The target is the TfoX N-terminal domain-containing protein from Actinomycetes.

Target sequence: MTNDPNLTDRVRDALIAEESLREVSMFGGLSFMVNDKMVVNVRNNGDLLVRVAPERAPELLMRPGAAQAEMGHGRRMGDGWISVTAASVESSPQLDEWLDVAMQYNACSPPARPKSRRPRRNV

Starting binder sequence: SEMEERIEKLMYRNERNAQRLKEQVDEDDPEAQDLLDRYSSLQAMMMQFEDALENGDDNPTERDLDYLERENEELLEEFKEYGEVDEDFFDQ

Computed backbone of the complex, before any changes:
Amino acid sequence: MTNDPNLTDRVRDALIAEESLREVSMFGGLSFMVNDKMVVNVRNNGDLLVRVAPERAPELLMRPGAAQAEMGHGRRMGDGWISVTAASVESSPQLDEWLDVAMQYNACSPPARPKSRRPRRNV
Amino acid sequence: SEMEERIEKLMYRNERNAQRLKEQVDEDDPEAQDLLDRYSSLQAMMMQFEDALENGDDNPTERDLDYLERENEELLEEFKEYGEVDEDFFDQ
């Protein structure tokens, strides 16, 4: 019997249907990118870093386990970056609520257009 | 260290460019908001790199930093097509 999926695998499974999904693995953390923008990052300490609409952050920060995202030395990461404790997303429905919010914001912006694929100007 | 200096300079540049974009754009412009979100995503990854260096955990590498620098350069090229950048800051 395999162990229960860790948070990284649970996030991957929840996002696998996204066509533009990219995973960027660096320094013990894993960033899940959709439309070339971070949806969530699974931090090395096991918590989630979640990107949400900045205007929704005040209400979302009231949820259990949610806090304004900060890095070392108490440095604030800016509006719409929320840290979510692993304990608050132990169940799939709890995780899905946060991923739905993050994906809702991600989908509101148009996908990154391939402007970088237009440097060859047609004559 | 060299990597600490590089990431600090990169984060400062990224933050300045995002602020300049924010000052030049309409909040209702979806292309500008997309660029700002991509700057924010990149800044988040850079902060995580810096934290890993300071803590001595997670083994941040020069390859990781090279990746962040490439992403910053690509994003800056898109910004140049959209709005004004601080050429003195970037070219120094």
């Amino acid at each position: 019997m395999t162990n229960d999926p860790n948070l990284t695998d649970r996030v991957r499974d929840a996002l696998i249907a996204e066509e533009s999904l990219r995973e960027v693995s660096m320094f013990g953390g894993l960033s899940f990118m959709v439309n070339d923008k971070m949806v969530v990052n699974v931090r090395n300490n096991g918590d989630l870093l979640v990107r949400v609409a900045p205007e929704r952050a005040p209400e979302l920060l009231m949820r259990p386990g949610a806090a304004q995202a900060e890095m070392g030395h108490g440095r604030r990461m800016g509006d719409g970056w929320i840290s979510v404790t692993a304990a608050s997303v132990e169940s799939s429905p709890q995780l899905d609520e946060w991923l739905d919010v993050a994906m809702q914001y991600n989908a509101c912006s148009p996908p990154a257009r391939p402007k970088s694929r237009r440097p060859r100007r047609n004559v | 260290s060299e990597m600490e200096e590089r990431i600090e300079k990169l984060m400062y540049r990224n933050e300045r460019n995002a602020q300049r974009l924010k000052e030049q754009v309409d909040e209702d412009d979806p292309e500008a908001q997309d660029l700002l979100d991509r700057y924010s995503s990149l800044q988040a990854m850079m902060m995580q790199f810096e934290d890993a260096l300071e803590n001595g955990d997670d083994n941040p590498t020069e390859r990781d930093l090279d990746y962040l620098e490439r992403e910053n350069e690509e994003l800056l090229e898109e910004f140049k097509e959209y709005g004004e950048v601080d050429e003195d800051f970037f070219d120094q």

All structures and binding outcomes described here were predicted by computation, not measured.

The first design introduced M45L into the binder's second helix, and its predicted effect was neutral. Met45 had rested against the target's Val24, Met26 and Met38, whereas the shorter leucine reached only Met38. Staying hydrophobic may have been enough to make that loss tolerable. The starting sequence remained the template, the best design so far and the base for new mutations.

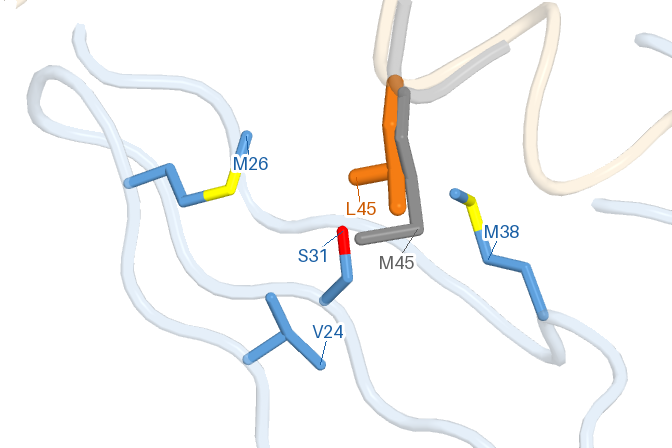
M45L beside the target's Val24, Met26, Ser31 and Met38, with the old side chain in gray, the new one in orange and target residues in blue. Throughout, dashed lines are the polar contacts of just the one model drawn; the discussion ignores those that don't recur across predictions.

E31K, near the start of the same helix, performed on a par with the template in silico. Glu31 had formed salt bridges with the target's Arg113 and Lys115, and lysine found no lasting partner. That even a charge reversal was tolerated suggests these ion pairs contributed little. The mutation was not kept.

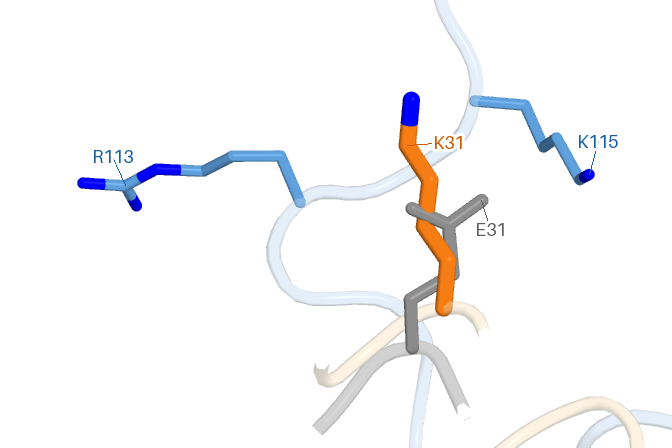
E31K with the target's Arg113 and Lys115.

The neighboring mutation P30S also had a neutral predicted effect. Pro30 had only grazed the target's loop residue Pro110, and serine settled against it, while the binder's Met45 lost touch with the target's Val24 and Met26. The exchange brought no net benefit, and the template stood.

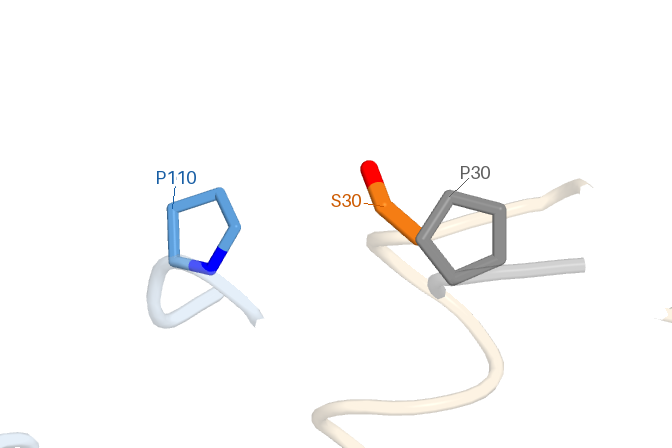
P30S next to the target's Pro110.

A design combining P30M with D64Y, in the third helix, underperformed in silico. Methionine, like proline, hardly met the target's Pro110. Asp64 had lain against the target's Met26 and Phe27; tyrosine kept Phe27 and hydrogen-bonded to the backbone of Ser25, but left Met26. The binder's Asn59 replaced Asp58 against Phe27, and its Ser41 and Met45 lost some packing. The bulky ring may have disturbed the fit, though neither mutation was tested alone. Both were dropped.

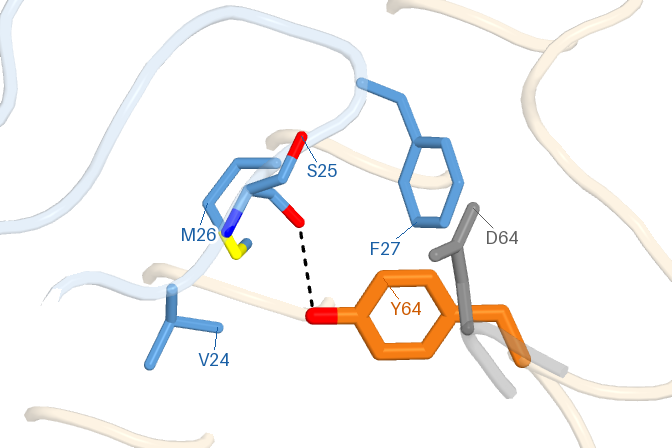
D64Y with the target's Val24, Ser25, Met26 and Phe27.

With D34S, in the second helix, the prediction was essentially unchanged. Asp34 had formed a salt bridge with the target's Lys37, while serine merely brushed Lys37, Ser109 and Pro110. This ion pair, too, appeared dispensable, but removing it earned no place in the template.

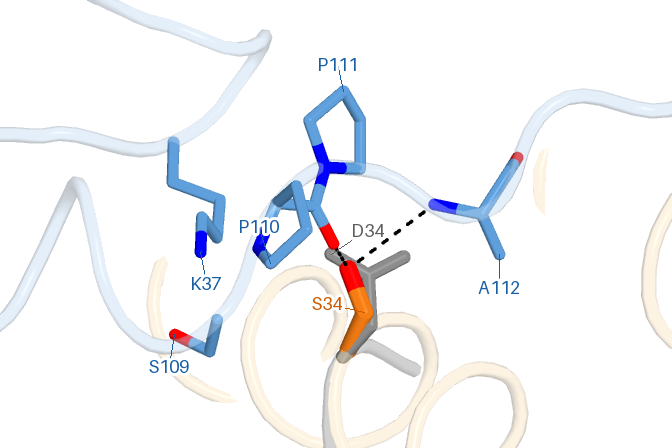
D34S near the target's Lys37 and residues Ser109 to Ala112.

Pairing A44L with M47Q had a negative predicted effect. In the middle of the second helix, Ala44 had sat against the target's Trp81, and Met47 against Met71, Arg75 and Met77. The mutant could not be placed reliably on the target, so its contacts were unknown. Leucine may have crowded a space suited to a methyl group, or polar glutamine may have been a poor partner for the methionines. Neither was retained.

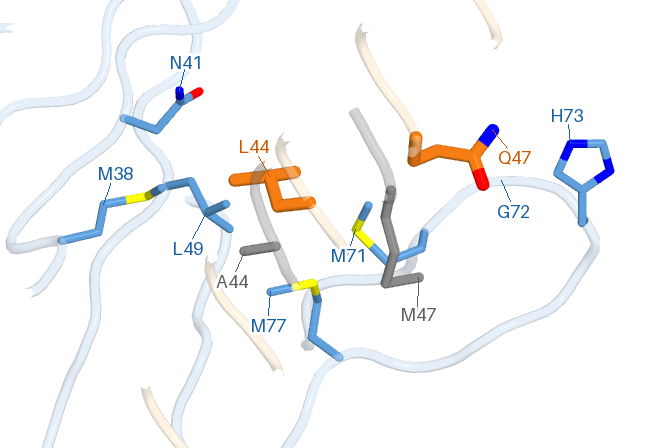
A44L and M47Q among the target's Met38, Asn41, Leu49, Met71 and Met77.

S40F underperformed the template in silico. The hydroxyl of Ser40 had hydrogen-bonded to the target's Trp81. Phenylalanine could not make that bond, and its ring made only glancing contact with the target's Arg51 and Trp81. A specific polar interaction had apparently been traded for bulk that found little to hold, and serine stayed.

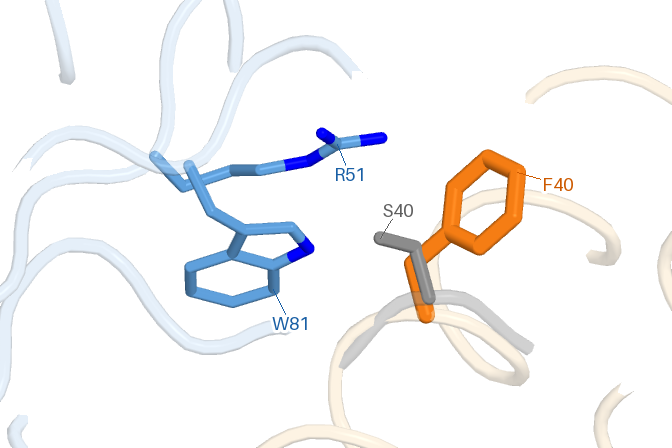
S40F beside the target's Arg51 and Trp81.

For D37Y together with S40M, the predicted effect was strongly negative. The binder's Asp37 had leaned on the target's Lys37 and Tyr105 and hydrogen-bonded to Tyr105 and Ser109, while Ser40 had bonded to Trp81. No dependable binding arrangement emerged for the mutant. Replacing both small polar groups with larger, more hydrophobic ones plausibly dismantled those bonds, although the cost could not be divided between them. The design was discarded.

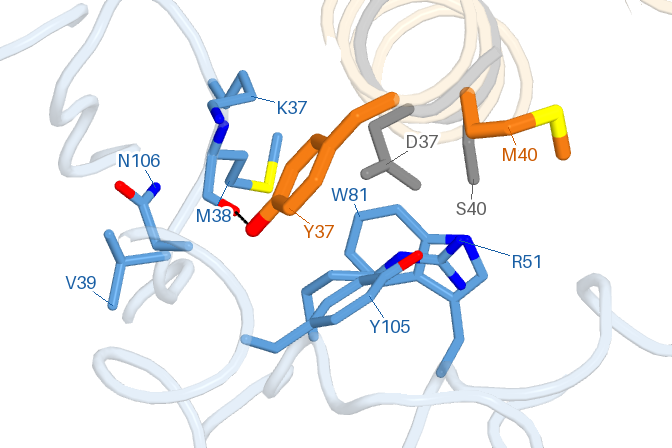
D37Y and S40M with the target's Lys37, Arg51, Trp81 and Tyr105.

The design carrying S41A underperformed in silico. Ser41 had nestled against the target's Lys37 and Met38 and hydrogen-bonded to the Met38 backbone. With alanine, the binder's position became uncertain. Since the mutation removed only a hydroxyl, the likely cause was the loss of that bond with nothing to replace it. The template kept Ser41.

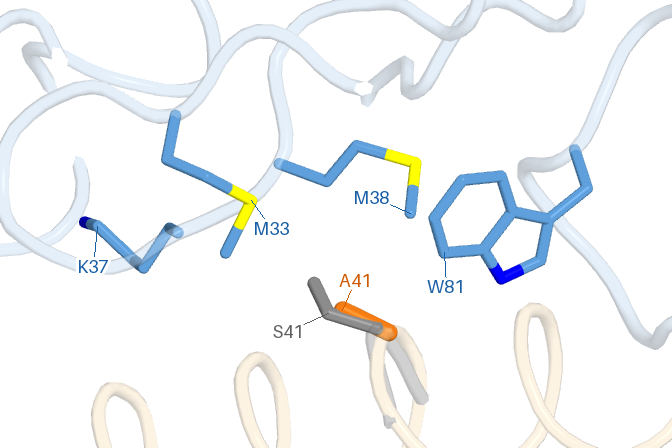
S41A with the target's Met33, Lys37, Met38 and Trp81.

At the same position, S41Y matched the template in silico. Tyrosine also gave up the backbone bond, but its ring spread across the target's Lys37, Met38, Arg51 and Trp81. The binder moved, and its Asp37 exchanged packing against Lys37 for a salt bridge. The broader contact probably compensated in a way alanine could not, but without a net gain the mutation was set aside.

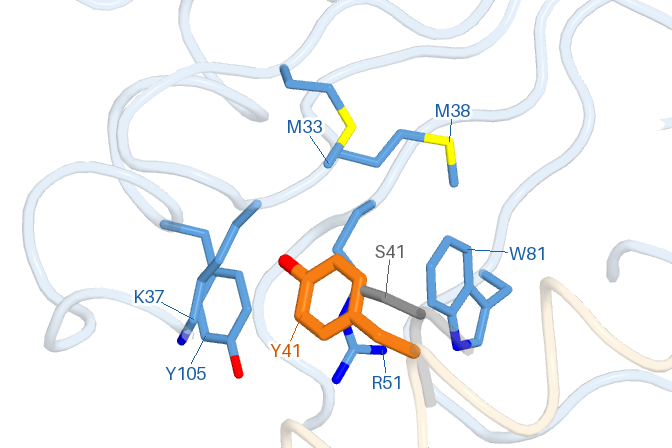
S41Y among the target's Lys37, Met38, Arg51 and Trp81.

Q48H, further along the second helix, underperformed by a wide margin in silico. Gln48 had lain against the target's Phe27 and Met71 while hydrogen-bonding to Asn41, and the histidine design yielded no trustworthy complex. Histidine can form hydrogen bonds too, but its rigid ring probably could not reproduce the reach and geometry of glutamine's flexible chain and amide. Gln48 was retained.

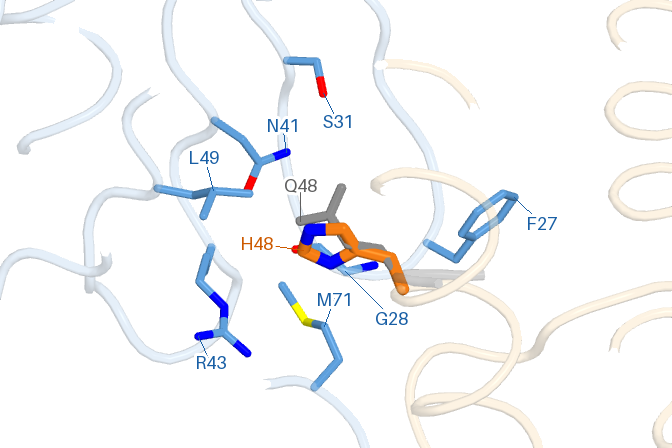
Q48H with the target's Phe27, Asn41, Arg43 and Met71.

The predicted effect of M47K with F49Y was also strongly negative. Met47 had covered the target's Met71, Arg75 and Met77, and Phe49 had met Phe27; how the mutant would dock was unresolved. Lysine would bring a positive charge near Arg75, and tyrosine would add a hydroxyl to a nonpolar contact. Either could have been responsible, and both were rejected.

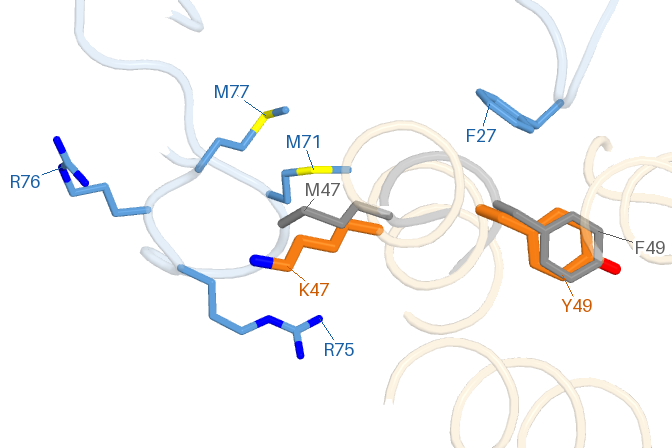
M47K and F49Y near the target's Phe27, Met71, Arg75 and Met77.

In the first helix, M11R made no appreciable difference in silico. Met11 had only skimmed the target's Arg75, and arginine made no persistent contact, although the binder's Glu54 gained a salt bridge to Arg75. Position 11 seemed peripheral, and the template was left alone.

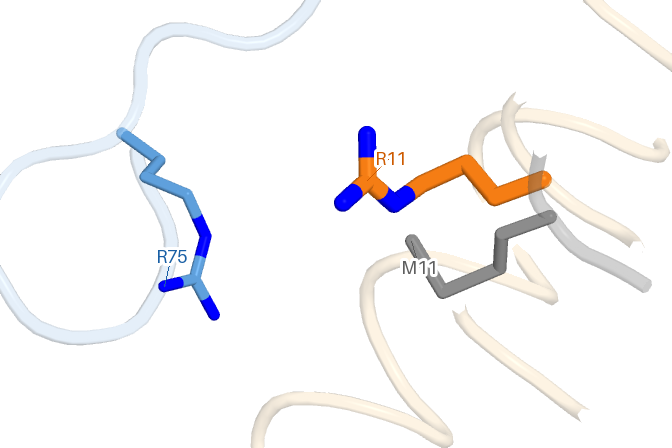
M11R with the target's Arg75.

Combining D51E and E54D, late in the second helix, had a neutral predicted effect. Asp51 had touched the target's Met71; the longer glutamate added contact with Gly72 and a salt bridge to Arg43. Asp54 rested against and hydrogen-bonded to the target's His73, which Glu54 had scarcely reached. However, the binder shifted, its Ser41 lost the backbone bond, and its Asp37 and Arg38 stopped packing against the target's Lys37. Gains and losses may have cancelled, and the pair was not adopted.

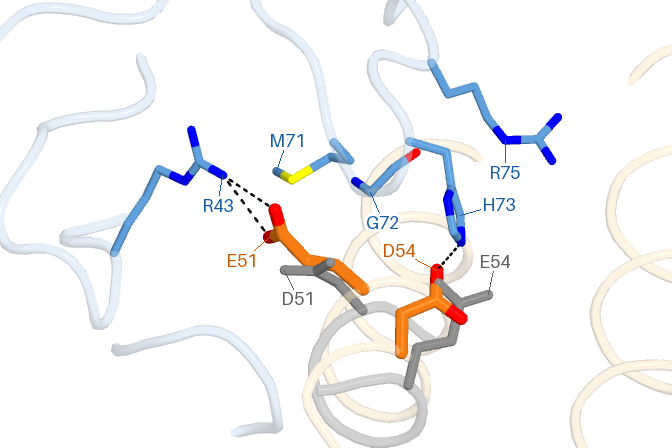
D51E and E54D with the target's Arg43, Met71, Gly72, His73 and Arg75.

D37E outperformed the template in silico. Like aspartate, glutamate lay against the target's Lys37 and Tyr105 and hydrogen-bonded to Tyr105. It gave up the bond to Ser109 but formed a salt bridge with the target's Arg51, and the binder's Met45 picked up contact with the target's Met33. The extra methylene presumably brought the carboxylate within reach of the arginine while preserving most of its other interactions. This design became the template.

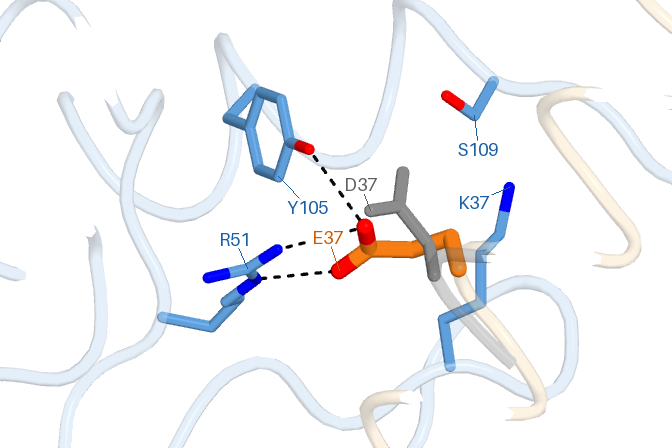
D37E with the target's Lys37, Arg51, Tyr105 and Ser109.

Adding D34G and D51E to that template had a positive predicted effect. In the template, Asp34 had paired with the target's Lys37, lain along Pro110 to Ala112 and hydrogen-bonded to the Ala112 backbone; glycine left only faint contacts. Asp51 had by then already reached the target's Arg43, and glutamate kept that salt bridge and the Met71 contact, while packing against Gly72 instead of bonding to its backbone. The binder's Glu31 also gained packing against the target's Arg113. These contacts did not readily explain the improvement, and neither mutation could be credited alone. Both were carried forward.

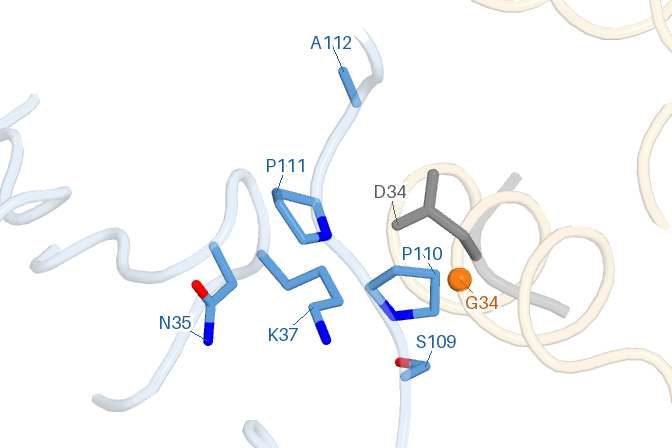
D34G near the target's Asn35, Lys37 and residues Ser109 to Ala112.

A design with M45R and E54K fell far below the new template in silico. Met45 had contacted the target's Val24 and Met38, and arginine kept only Met38. Lys54 still touched the target's His73 but lacked the hydrogen bond that Glu54 made in this template. The binder's Ser41 lost its hold on Met38, and its Arg38 came close to the like-charged Arg113 of the target. Leucine at position 45 had lost Val24 harmlessly, so charge in a hydrophobic patch was a likelier problem than that lost contact. Reversing the charge at position 54 could also have contributed, and both mutations were dropped.

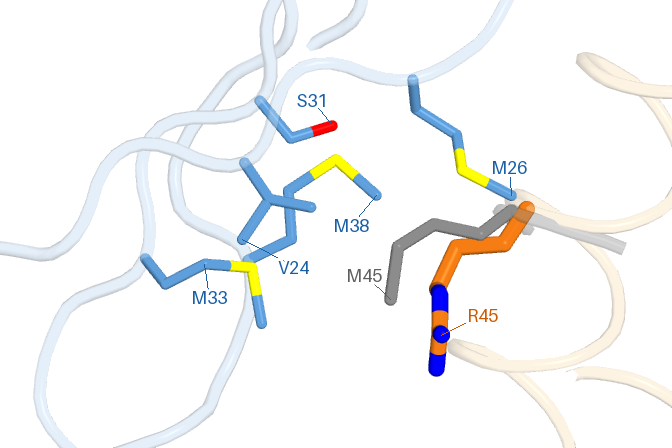
M45R among the target's Val24, Met26, Ser31, Met33 and Met38.

The best design overall therefore carried D34G, D37E and D51E. It far outperformed the starting binder in silico, and its interface was predicted with confidence.

Final binder sequence: SEMEERIEKLMYRNERNAQRLKEQVDEDDPEAQGLLERYSSLQAMMMQFEEALENGDDNPTERDLDYLERENEELLEEFKEYGEVDEDFFDQ

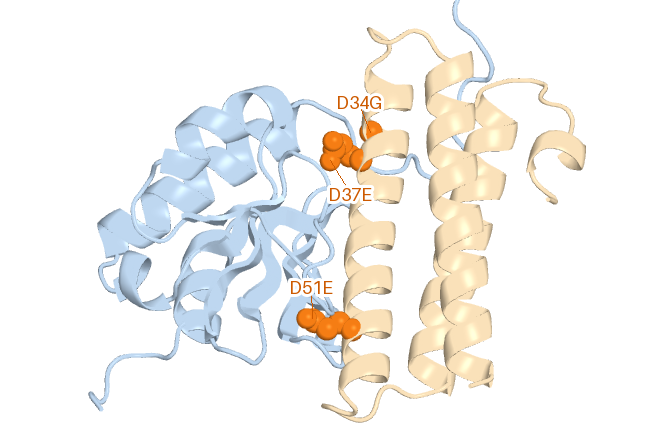
The final complex, with the target in pale blue, the binder in pale orange and the side chains that differ from the start as orange spheres.

For this target, the predictions favored a binder whose second helix carried most of the interface, combining precise polar contacts with hydrophobic packing. The binder's position 37 did best with glutamate, reaching the target's Arg51 and Tyr105. Serine suited position 40, facing Trp81, and glutamine suited position 48, bonding to Asn41. Position 41 needed either serine's bond to the Met38 backbone or, apparently, the wider packing of tyrosine.

The favored nonpolar surface comprised the binder's Ala44 against the target's Trp81, methionine or leucine at position 45 against Met38, Met47 against Met71 and Met77, and Phe49 against Phe27. The third helix's Asp64, Tyr67 and Leu68 added contact around the target's Met26. The binder's Glu50, Glu51 and Glu54 complemented the target's Arg75, Arg43 and His73, while positions 11, 31 and 34 tolerated change.

The predictions argued against phenylalanine at position 40, alanine at 41 and histidine at 48. With less certainty, because these mutations came in pairs, they also disfavored bulkier residues at 37 that lacked the acid, added bulk at 44 or 64, polar replacements at 47 or 49, and positive charge at 45, 47 or 54.